# Reading a binder interface against a PAAR domain protein

An arginine on an exposed strand of the target is a good place to begin. It carries a positive charge, so what should a binder place beside it? The target is a PAAR domain-containing protein from Enterobacterales; PAAR proteins are best known for capping the spike of type VI secretion systems. The binder is a minibinder of 86 residues. Every structure and every outcome here is computed by a prediction model; no assay has measured any of them.

Target sequence: MASALNSDKFNLSHVAGKMGHYPPNVQGKSMEKQYTNELSAELLASMDISPFSAEELSAMTEGSREQIEAQEAWTRQHPVNGLWRFATERSRTRLGGVVVNASSPAAFQLDDGSEIHKALVGDCVVYPDGRRARIISGAGDAATHSNGVSFALVGSVLDNGDEIVSTPQSMAMLVSRDSVPMPDNFLVPVLPALC

Starting design: MRNLEIVIFNPILGIPIRFKSSEGLDALREFAKANGGKLSKDDLRKILESIIFPYNPRLKKQYEKLSEEEKKKAVEEIAQFISAFF

The two are predicted to dock like this:
Amino acid sequence: MASALNSDKFNLSHVAGKMGHYPPNVQGKSMEKQYTNELSAELLASMDISPFSAEELSAMTEGSREQIEAQEAWTRQHPVNGLWRFATERSRTRLGGVVVNASSPAAFQLDDGSEIHKALVGDCVVYPDGRRARIISGAGDAATHSNGVSFALVGSVLDNGDEIVSTPQSMAMLVSRDSVPMPDNFLVPVLPALC
Amino acid sequence: MRNLEIVIFNPILGIPIRFKSSEGLDALREFAKANGGKLSKDDLRKILESIIFPYNPRLKKQYEKLSEEEKKKAVEEIAQFISAFF
């Protein structure tokens, strides 16, 4: 069951997005909603939204108000300029592959109550013809599982040259901002160990 | 150089939770390491006060508006979201 708290405060329609399951090789089913790295104006507006009215700000202690205003000033000086959503089971690739059996214990709960696990570098993609590929790039040091392996993203590449292009979860992403440097190993392919 | 933000849209508080990947993840990992990889509900309140709220002053302010029962539920839901990254 999704949380009992009201989730509608966010002005992001795809955060409250519709869910379905798209198991590998299932014919005739409706496609579940998929989310891309498109940075829409609606999403941009929601990243740094201030939930406080001018009246609420003026009623705060001076210290609280100053802290909030300083954070808001910083985000205005450094607007979001890119995003990369976390890949999961049932993320899709450009050439028609689907991420399967994601190895991370980290999960999102979808609107239908199902759990969907975050993918790691090294996780497997299966194609309709049964071919397999492995994810070879990810967030690097920007987002690493406690076992030292980085999380896969929309934008991660596979060992066959394919790329993850969408994901069924709308809750979590990495974002970049103007004048803030990108990590050196972000989405850089790693050489897989030979089997 | 882990300069990106992790952004998590959280239905409980209506404000996205944000971490700077270089500061927030390191702090959470050091806390988990110090506690042997086990987190109690008491540990989670410490995580909120020492790790989460310093990076999320708007979230702190919204949390302070909650009743005690709502705070207990919010603590549990925040823990679930955070554990999704570790």
């Amino acid at each position: 069951m999704a949380s009992a708290l009201n989730s509608d405060k966010f002005n992001l329609s795809h955060v409250a997005g519709k869910m379905g399951h798209y198991p590998p090789n299932v014919q005739g089913k409706s496609m579940e909603k998929q989310y891309t790295n498109e940075l829409s104006a609606e999403l941009l507006a929601s990243m740094d939204i201030s939930p406080f009215s001018a009246e609420e700000l003026s009623a705060m202690t001076e210290g609280s108000r100053e802290q909030i205003e300083a954070q808001e000033a910083w985000t205005r000086q450094h607007p979001v300029n890119g995003l990369w959503r976390f890949a999961t089971e049932r993320s899709r690739t450009r050439l028609g592959g689907v991420v399967v059996n994601a190895s991370s214990p980290a999960a999102f709960q979808l609107d239908d109550g199902s759990e969907i696990h975050k993918a790691l570098v090294g996780d497997c993609v299966v194609y309709p013809d049964g071919r397999r590929a492995r994810i070879i790039s990810g967030a690097g040091d920007a987002a690493t599982h406690s076992n030292g392996v980085s999380f896969a993203l929309v934008g991660s590449v596979l060992d066959n040259g394919d790329e993850i292009v969408s994901t069924p979860q709308s809750m979590a992403m990495l974002v970049s901002r103007d004048s803030v440097p990108m990590p050196d190993n972000f989405l850089v392919p790693v050489l897989p160990a030979l089997c | 150089m882990r300069n990106l933000e992790i952004v998590i849209f959280n239905p409980i508080l209506g404000i996205p939770i944000r971490f700077k990947s270089s500061e927030g993840l390191d702090a959470l990992r050091e806390f988990a390491k110090a506690n042997g990889g086990k987190l109690s509900k008491d540990d989670l309140r410490k995580i909120l006060e020492s790790i989460i709220f310093p990076y999320n002053p708007r979230l702190k302010k919204q949390y302070e508006k909650l009743s005690e029962e709502e705070k207990k539920k919010a603590v549990e839901e925040i823990a679930q979201f955070i554990s999704a990254f570790f």

That arginine is target Arg177. In the starting model, binder Glu5 forms a salt bridge with it, and binder strand 1 pairs through its backbone with target Val175 and Met173. Binder Leu4 fills a greasy pocket nearby, Arg18 and Lys65 meet target acids, and helix 4 lies over another patch.

Each design below changes the working design, the best so far. If it is predicted to do better, it becomes the working design; if not, its mutations are dropped.

## Asn3Gly, Ser22Ile, Ala84Ser

Problem: Asn3Gly is in the loop before strand 1, Ser22Ile in helix 1 and Ala84Ser in helix 4. What happens when a side chain is removed, a greasy one added and a small hydroxyl introduced?

Solution: Binding is predicted to be boosted by a large margin, and all three mutations are carried forward. Gly3 gains a backbone hydrogen bond with target Pro181, Ile22 packs against target Asp141, and Ser84 hydrogen-bonds to target Lys118. A hydroxyl offers lysine a polar partner that alanine cannot, which may help, but the three gains cannot be separated.

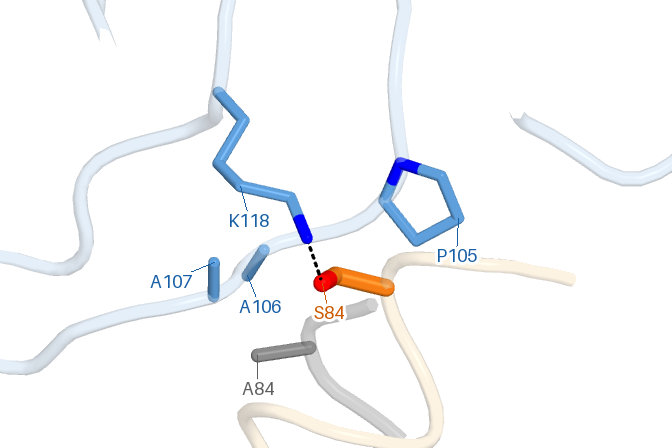
Ala84Ser, with the old side chain in gray, the new one in orange and target residues Pro105, Ala106, Ala107 and Lys118 in blue. In every panel, a dashed line is a polar contact in that particular model; the text counts only contacts that most of the models share.

## Pro57Glu, Phe86Leu

Problem: Pro57Glu puts a charge on helix 3, and Phe86Leu trims the binder's last residue. Does the target accept both?

Solution: The modelled interface deteriorates, though not drastically. Glu57 gains a hydrogen bond to target Ser64 but no longer packs on target Gln71. Leu86 keeps its backbone hydrogen bond to target Ser146. The contacts leave the loss largely unexplained.

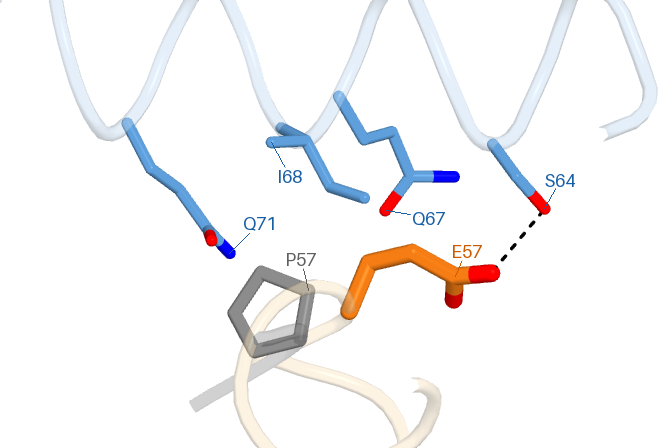
Pro57Glu beside target residues Ser64, Gln67, Ile68 and Gln71.

## Leu25Asn, Gln80Met

Problem: Leu25Asn makes a helix 1 position polar, while Gln80Met makes a helix 4 position greasy. Which way does the balance tip?

Solution: This is expected to be a much weaker binder. Leu25 packed on target Ala143, which Asn25 only grazes. Gln80 lay against target Ala107 and Phe108, and Met80 has no steady contact. The whole pose shifts too. Polar asparagine is probably a poor substitute for leucine beside alanine, but the two changes are not isolated.

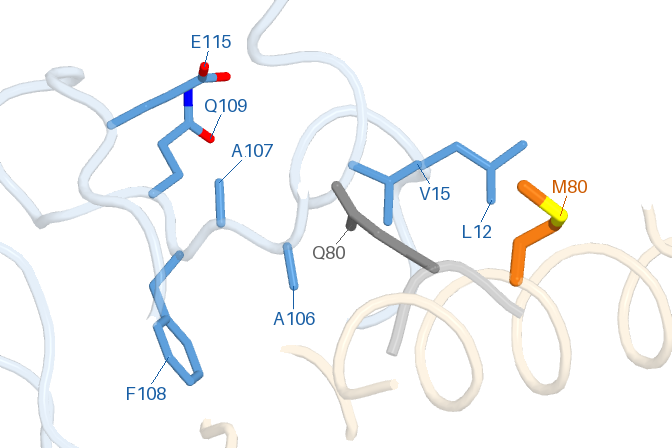
Gln80Met beside target residues Leu12, Val15, Ala106, Ala107, Phe108, Gln109 and Glu115.

## Gly3Asn, Glu5Phe, Phe85Gln

Problem: Gly3Asn restores the starting residue, Glu5Phe replaces an acid on strand 1 with an aromatic ring, and Phe85Gln does the reverse kind of swap on helix 4, ring for polar chain. Can the interface absorb all this?

Solution: Predicted binding is greatly diminished, and the model finds no placement it trusts. In the working design, Glu5 pairs with target Arg177, and Phe85 packs on target Ala143 and Phe151. Phenylalanine cannot answer arginine's charge as glutamate does, a likely part of the loss.

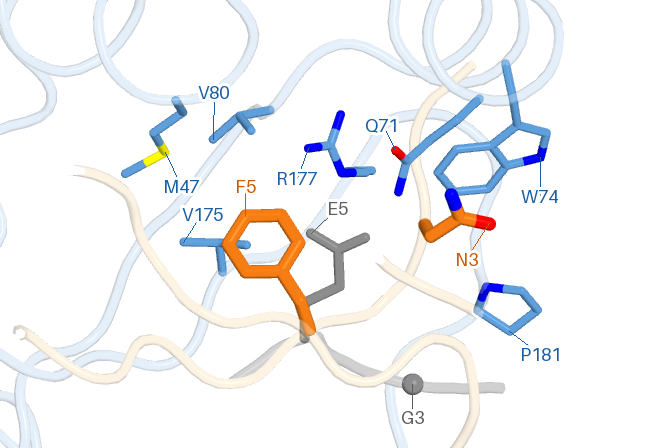
Glu5Phe and Gly3Asn, with the variant laid onto the earlier design's pose, beside target residues Met47, Gln71, Trp74, Val80, Val175, Arg177 and Pro181.

## Leu4Met, Ile15Val, Arg18Ala

Problem: Leu4Met and Ile15Val exchange greasy side chains in loops; Arg18Ala removes a charge from strand 2. Which matters?

Solution: The modelled interface deteriorates severely. Met4 stays in its pocket, adding target Trp84 and Ala142 but losing Val175. Val15 trades target Pro51 for Phe10. Ala18 loses both a hydrogen bond to the backbone of target Met47 and a salt bridge with target Asp48. That lost charge pairing is a plausible cause, though not an isolated one.

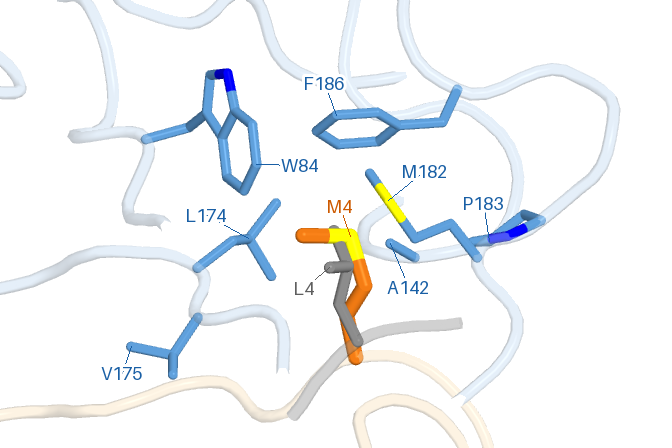
Leu4Met beside target residues Trp84, Ala142, Leu174, Val175, Met182, Pro183 and Phe186.

## Met1Phe, Arg29Phe

Problem: Met1Phe and Arg29Phe bring aromatic rings to the first residue and to helix 1. Do rings help here?

Solution: No; this is expected to be a far weaker binder. Residue 1 merely grazes the target either way. Arg29 hydrogen-bonded to target Thr144, at its backbone and its side chain, while Phe29 touches nothing steadily. Phenylalanine's ring cannot replace those hydrogen bonds, which may account for some of the drop.

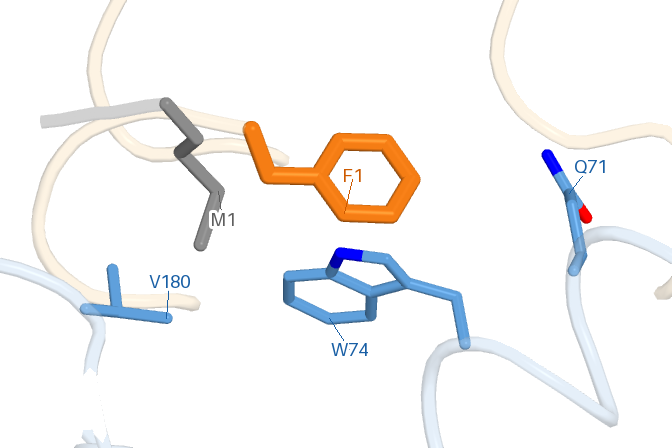
Met1Phe beside target residues Gln71, Trp74 and Val180.

## Ile8Ala, Pro16Tyr, Lys61Arg

Problem: Ile8Ala shrinks a strand 1 residue, Pro16Tyr enlarges a loop residue, and Lys61Arg keeps the charge on helix 3. Is more contact area enough?

Solution: It is not, for binding is predicted to fall sharply. Tyr16 adds target Leu43, Ser46 and Met173 to its old neighbor Met47, and Arg61 keeps target Phe52 and Met60. Ala8, like Ile8, only brushes target Met171 and Ala172. Yet the pose shifts, and Arg29 loses its hydrogen bond to the backbone of target Thr144. Tyrosine's bulk may be responsible.

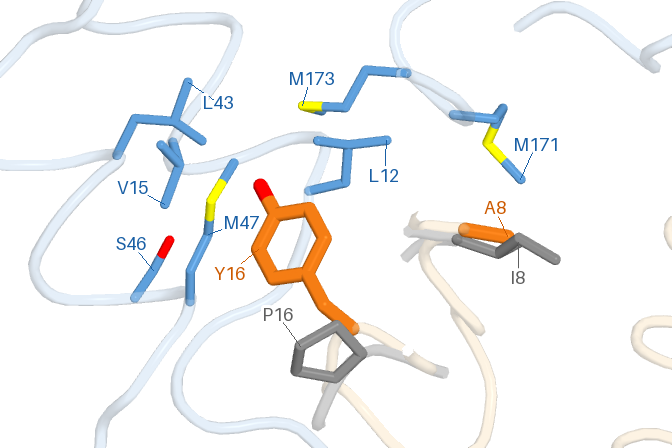
Pro16Tyr and Ile8Ala beside target residues Leu12, Val15, Leu43, Ser46, Met47, Met171 and Met173.

## Leu4Met, Tyr55Val, Phe86Leu

Problem: Leu4Met returns, now with Tyr55Val in a loop and Phe86Leu at the end of the chain. Does methionine fare differently in this company?

Solution: The design is again predicted to bind much more weakly. Met4 keeps every contact of Leu4 and adds target Trp84 and Ala142. Val55 loses a backbone hydrogen bond to target Gln71; Leu86 keeps its own to Ser146. Elsewhere, Gln80 and Ser84 both come away from target Ala107. No single change can be blamed.

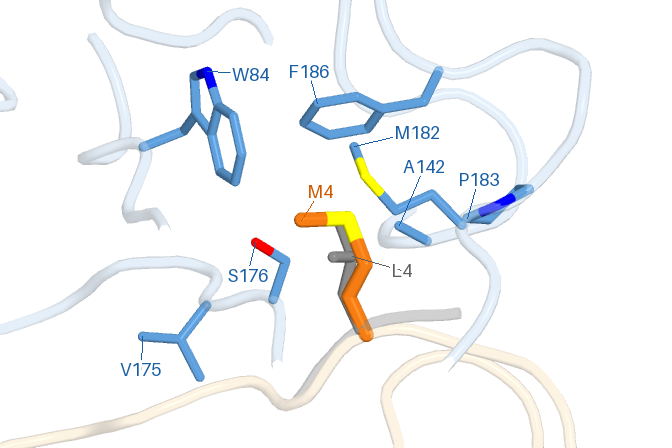
Leu4Met beside target residues Trp84, Ala142, Val175, Ser176, Met182, Pro183 and Phe186.

## Ile8Leu, Phe86Met

Problem: Ile8Leu reshapes a greasy strand 1 residue, and Phe86Met swaps the terminal ring for a flexible chain. Are these gentle changes?

Solution: Not by the model's reckoning: the interface deteriorates greatly. Leu8 packs more firmly on target Met171, and Met86 retains the backbone hydrogen bond to target Ser146. Binder Phe81, however, leaves target Phe86, and Ser84 leaves target Ala107. The contacts at the mutated positions do not explain the fall.

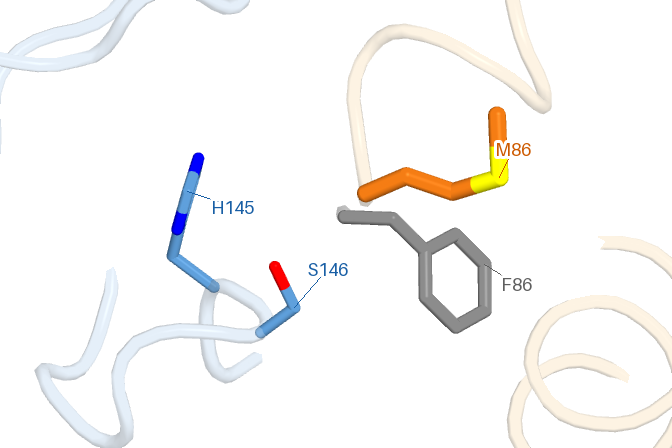
Phe86Met beside target residues His145 and Ser146.

## Tyr55Glu, Gln80Lys, Phe86Tyr

Problem: Tyr55Glu and Gln80Lys add opposite charges, in a loop and on helix 4, and Phe86Tyr adds a hydroxyl at the end. Does the extra polarity pay?

Solution: Binding is predicted to be strongly diminished. Lys80 hydrogen-bonds to target Gln109 but gives up packing on target Ala107 and Phe108. Glu55 loses the backbone hydrogen bond to target Gln71, and that of residue 86 moves from target Ser146 to His145. One new polar contact perhaps does not repay the lost packing.

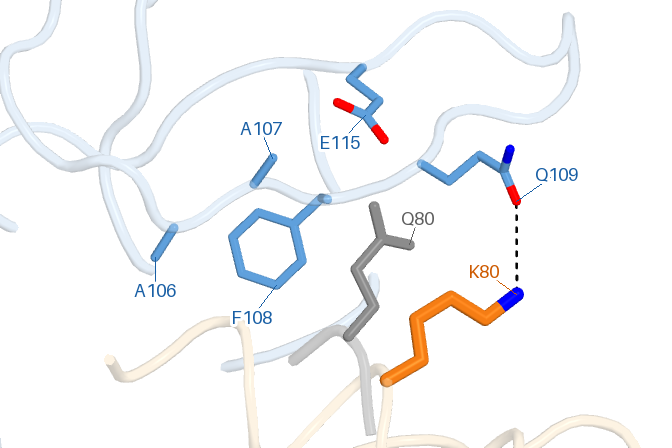
Gln80Lys beside target residues Ala106, Ala107, Phe108, Gln109 and Glu115.

## Ile6Phe, Ile8His, Lys65Gln

Problem: Ile6Phe and Ile8His alter strand 1, and Lys65Gln neutralizes a charge on helix 3. Do gains on the strand offset the charge?

Solution: They do not; a much weaker binder is expected. Phe6 adds target Phe86 and Ala143 to Leu174, and His8 hydrogen-bonds to the backbone of target Met171. But Lys65 formed a salt bridge with target Glu56, which neutral glutamine cannot. That may contribute, alongside a shifted pose.

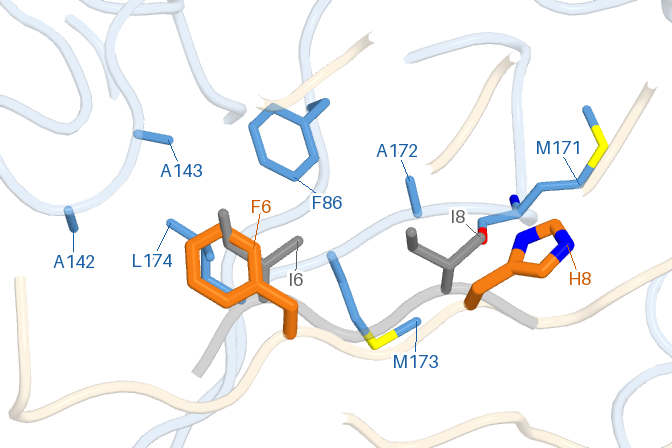
Ile6Phe and Ile8His beside target residues Phe86, Ala142, Ala143, Met171, Ala172, Met173 and Leu174.

## Phe9Lys, Ile22Val, Lys61Thr

Problem: Phe9Lys replaces a ring with a charge just after strand 1, Ile22Val trims helix 1, and Lys61Thr removes a charge from helix 3. What gives way?

Solution: The modelled interface becomes far worse. Lys9 keeps its backbone hydrogen bond with target Met171 but exchanges target Leu43 and Met173 for Ser170 and Met171. Val22 and Thr61 hold their predecessors' contacts. A charged chain is likely a poor stand-in for a ring among greasy neighbors.

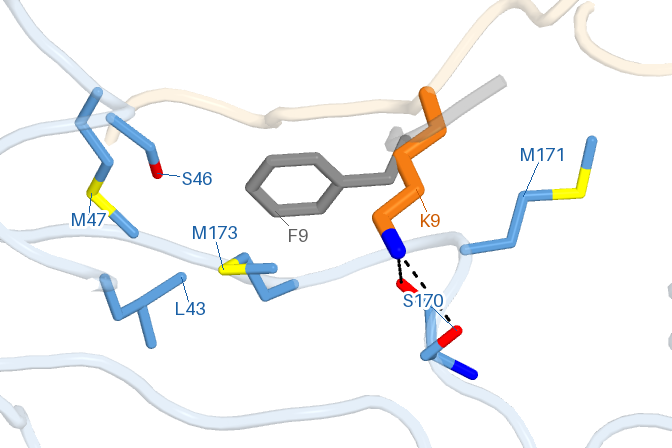
Phe9Lys beside target residues Leu43, Ser46, Met47, Ser170, Met171 and Met173.

## Val7Leu, Ser21Tyr

Problem: Val7Leu lengthens a strand 1 side chain, and Ser21Tyr puts a large ring on helix 1. Is there room?

Solution: Probably not enough, as binding is predicted to drop by a wide margin. Leu7 keeps its strand pairing and adds target Met47, but Tyr21 loses Ser21's packing on target Ala142, and Leu4 lets go of target Leu174. Tyrosine's size may be the trouble.

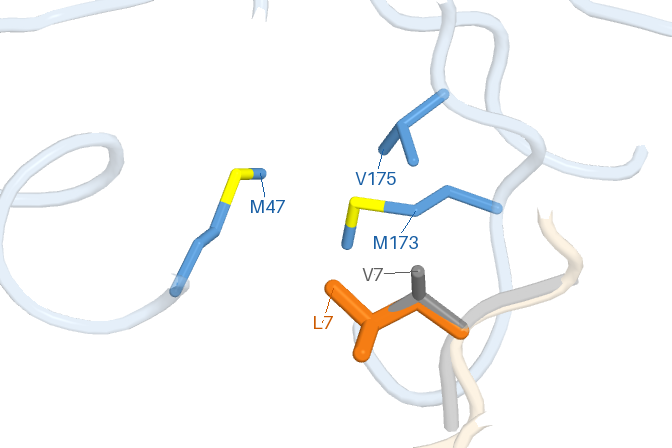
Val7Leu beside target residues Met47, Met173 and Val175.

## Ile22Val, Leu25Arg, Phe81Trp

Problem: Ile22Val and Leu25Arg sit on helix 1, and Phe81Trp enlarges a ring on helix 4. Can one aromatic replace another?

Solution: In this combination, the design is expected to bind far less well. Phe81 packed on target Phe86, Phe108, Lys118 and Ala172; Trp81 touches only Met171. Val22 and Arg25 lose steady contact altogether, and the backbone hydrogen bonds of residues 85 and 86 to target Ser146 vanish as the pose shifts. Tryptophan may simply be too big.

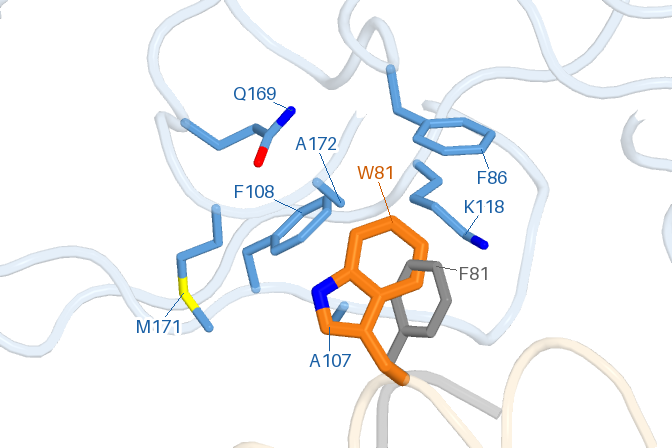
Phe81Trp beside target residues Phe86, Ala107, Phe108, Lys118, Gln169, Met171 and Ala172.

## Pro11Lys, Pro57Glu

Problem: Pro57Glu comes back, this time with Pro11Lys in a loop. Does a different partner change the answer?

Solution: Yes: the modelled interface improves clearly, and both mutations join the working design. Lys11 only grazes target Asp111 and Ser170. Glu57 leaves target Gln67, Ile68 and Gln71 for Phe52 as the pose shifts. These modest contacts do not show which mutation helps.

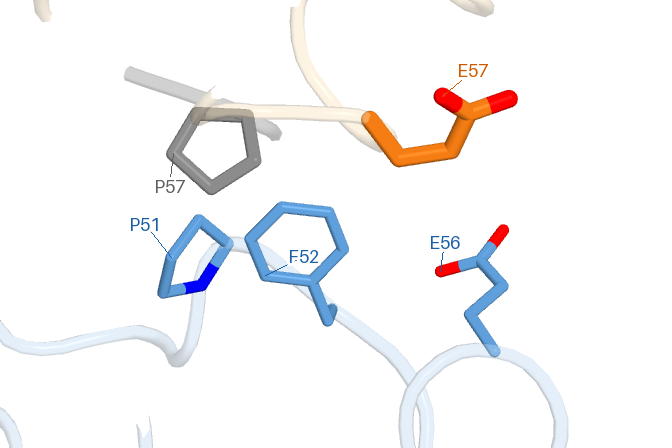
Pro57Glu, with the old binder laid onto the new pose, beside target residues Pro51, Phe52 and Glu56.

## Met1Ser, Gln80Arg

Problem: Met1Ser makes the first residue small and polar; Gln80Arg tests a long, charged chain on helix 4. Will the patch take it?

Solution: This too is predicted to boost binding plainly, and both mutations are kept. Residue 1 still hardly meets the target. Arg80 gives up Gln80's hydrogen bond to target Glu115 but packs on target Phe108 as well as Ala106 and Ala107. Its longer chain may account for that reach.

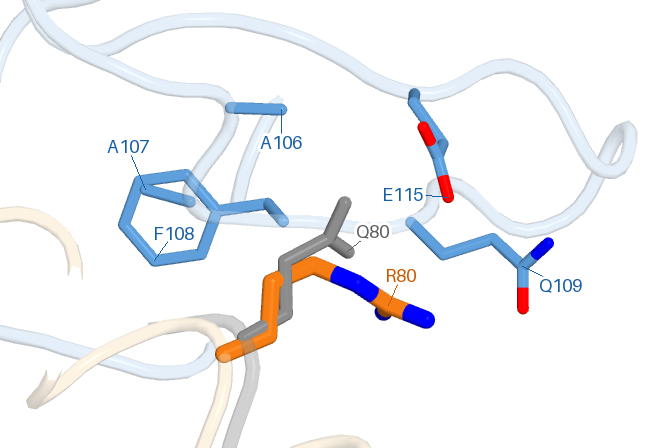
Gln80Arg beside target residues Ala106, Ala107, Phe108, Gln109 and Glu115.

## Ile8Leu, Phe19Ile, Phe86Leu

Problem: Ile8Leu and Phe86Leu reappear, joined by Phe19Ile on strand 2. Are they tolerated on the new background?

Solution: They are not, and predicted binding falls heavily. Residue 8 still packs on target Met171, residue 19 has no steady contact before or after, and Leu86 keeps its backbone hydrogen bond to target Ser146. The visible losses lie elsewhere: Lys61 drops its salt bridge with target Glu56. Why is unclear.

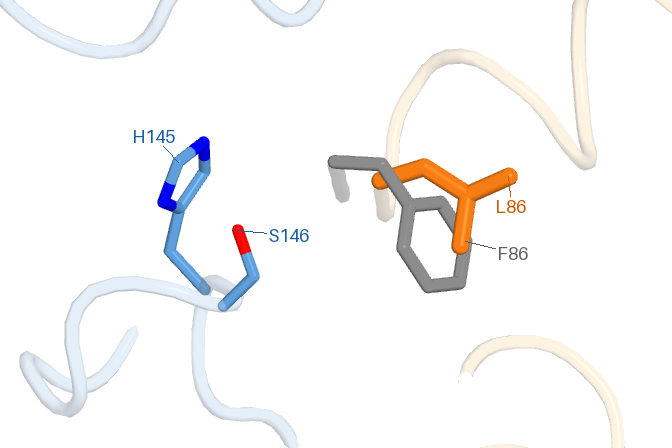
Phe86Leu beside target residues His145 and Ser146.

## Ile6Phe, Ile15Arg

Problem: Ile6Phe is tried again on strand 1, with Ile15Arg in a loop. Do wider contacts win now?

Solution: The model again says no, expecting a much weaker binder. Phe6 adds target Phe86 and Ala143 to Leu174, and Arg15 packs on target Pro51. Meanwhile Ile8 loses target Met171, and Ser21 loses its hydrogen bond to the backbone of Ala142. The larger ring may disturb its surroundings.

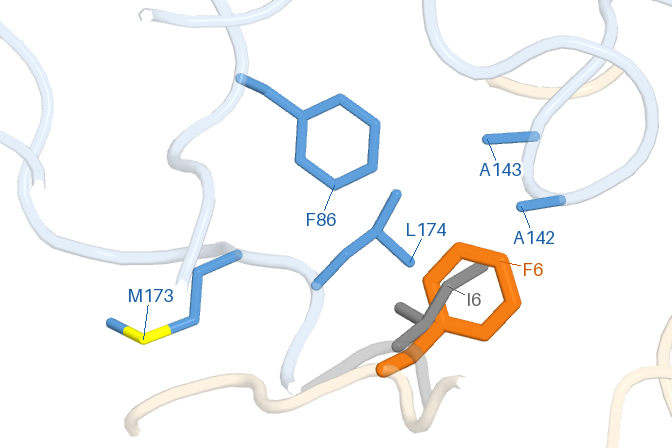
Ile6Phe beside target residues Phe86, Ala142, Ala143, Met173 and Leu174.

The overall best is therefore the design with Met1Ser, Asn3Gly, Pro11Lys, Ser22Ile, Pro57Glu, Gln80Arg and Ala84Ser, predicted to be far better than the start.

Final design: SRGLEIVIFNKILGIPIRFKSIEGLDALREFAKANGGKLSKDDLRKILESIIFPYNERLKKQYEKLSEEEKKKAVEEIARFISSFF

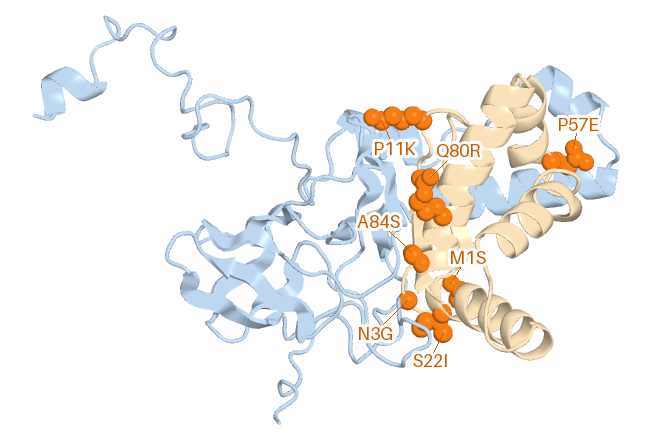
The whole final complex, with the target in pale blue, the binder in pale orange and the side chains that differ from the start as orange spheres.

## What this target wants from a binder

The predictions favor a strand that pairs with target Met171 to Val175, carrying Glu5 for Arg177 and compact greasy residues at positions 4, 6, 7 and 8. Larger or reshaped side chains there lose even when they add contacts, though always in company.

Around the strand, positive charges suit the target's acids: Arg18 by Asp48, and Lys61 and Lys65 by Glu56. Arg29 serves Thr144 through hydrogen bonds. Phe9 and Leu25 look best left greasy.

On helix 4, the predictions favor Arg80 along the alanines and Phe108, Phe81 and Phe85 in the aromatic patch, and Ser84 by Lys118. Met80 and Lys80 both appear in losing designs. Phe86 is best kept: leucine, methionine and tyrosine all lose there, never tested alone. Glu57 remains open, losing beside Phe86Leu and winning beside Pro11Lys.

What to avoid, then, is removing a paired charge, putting polar chains in greasy spots, or trusting added contacts alone.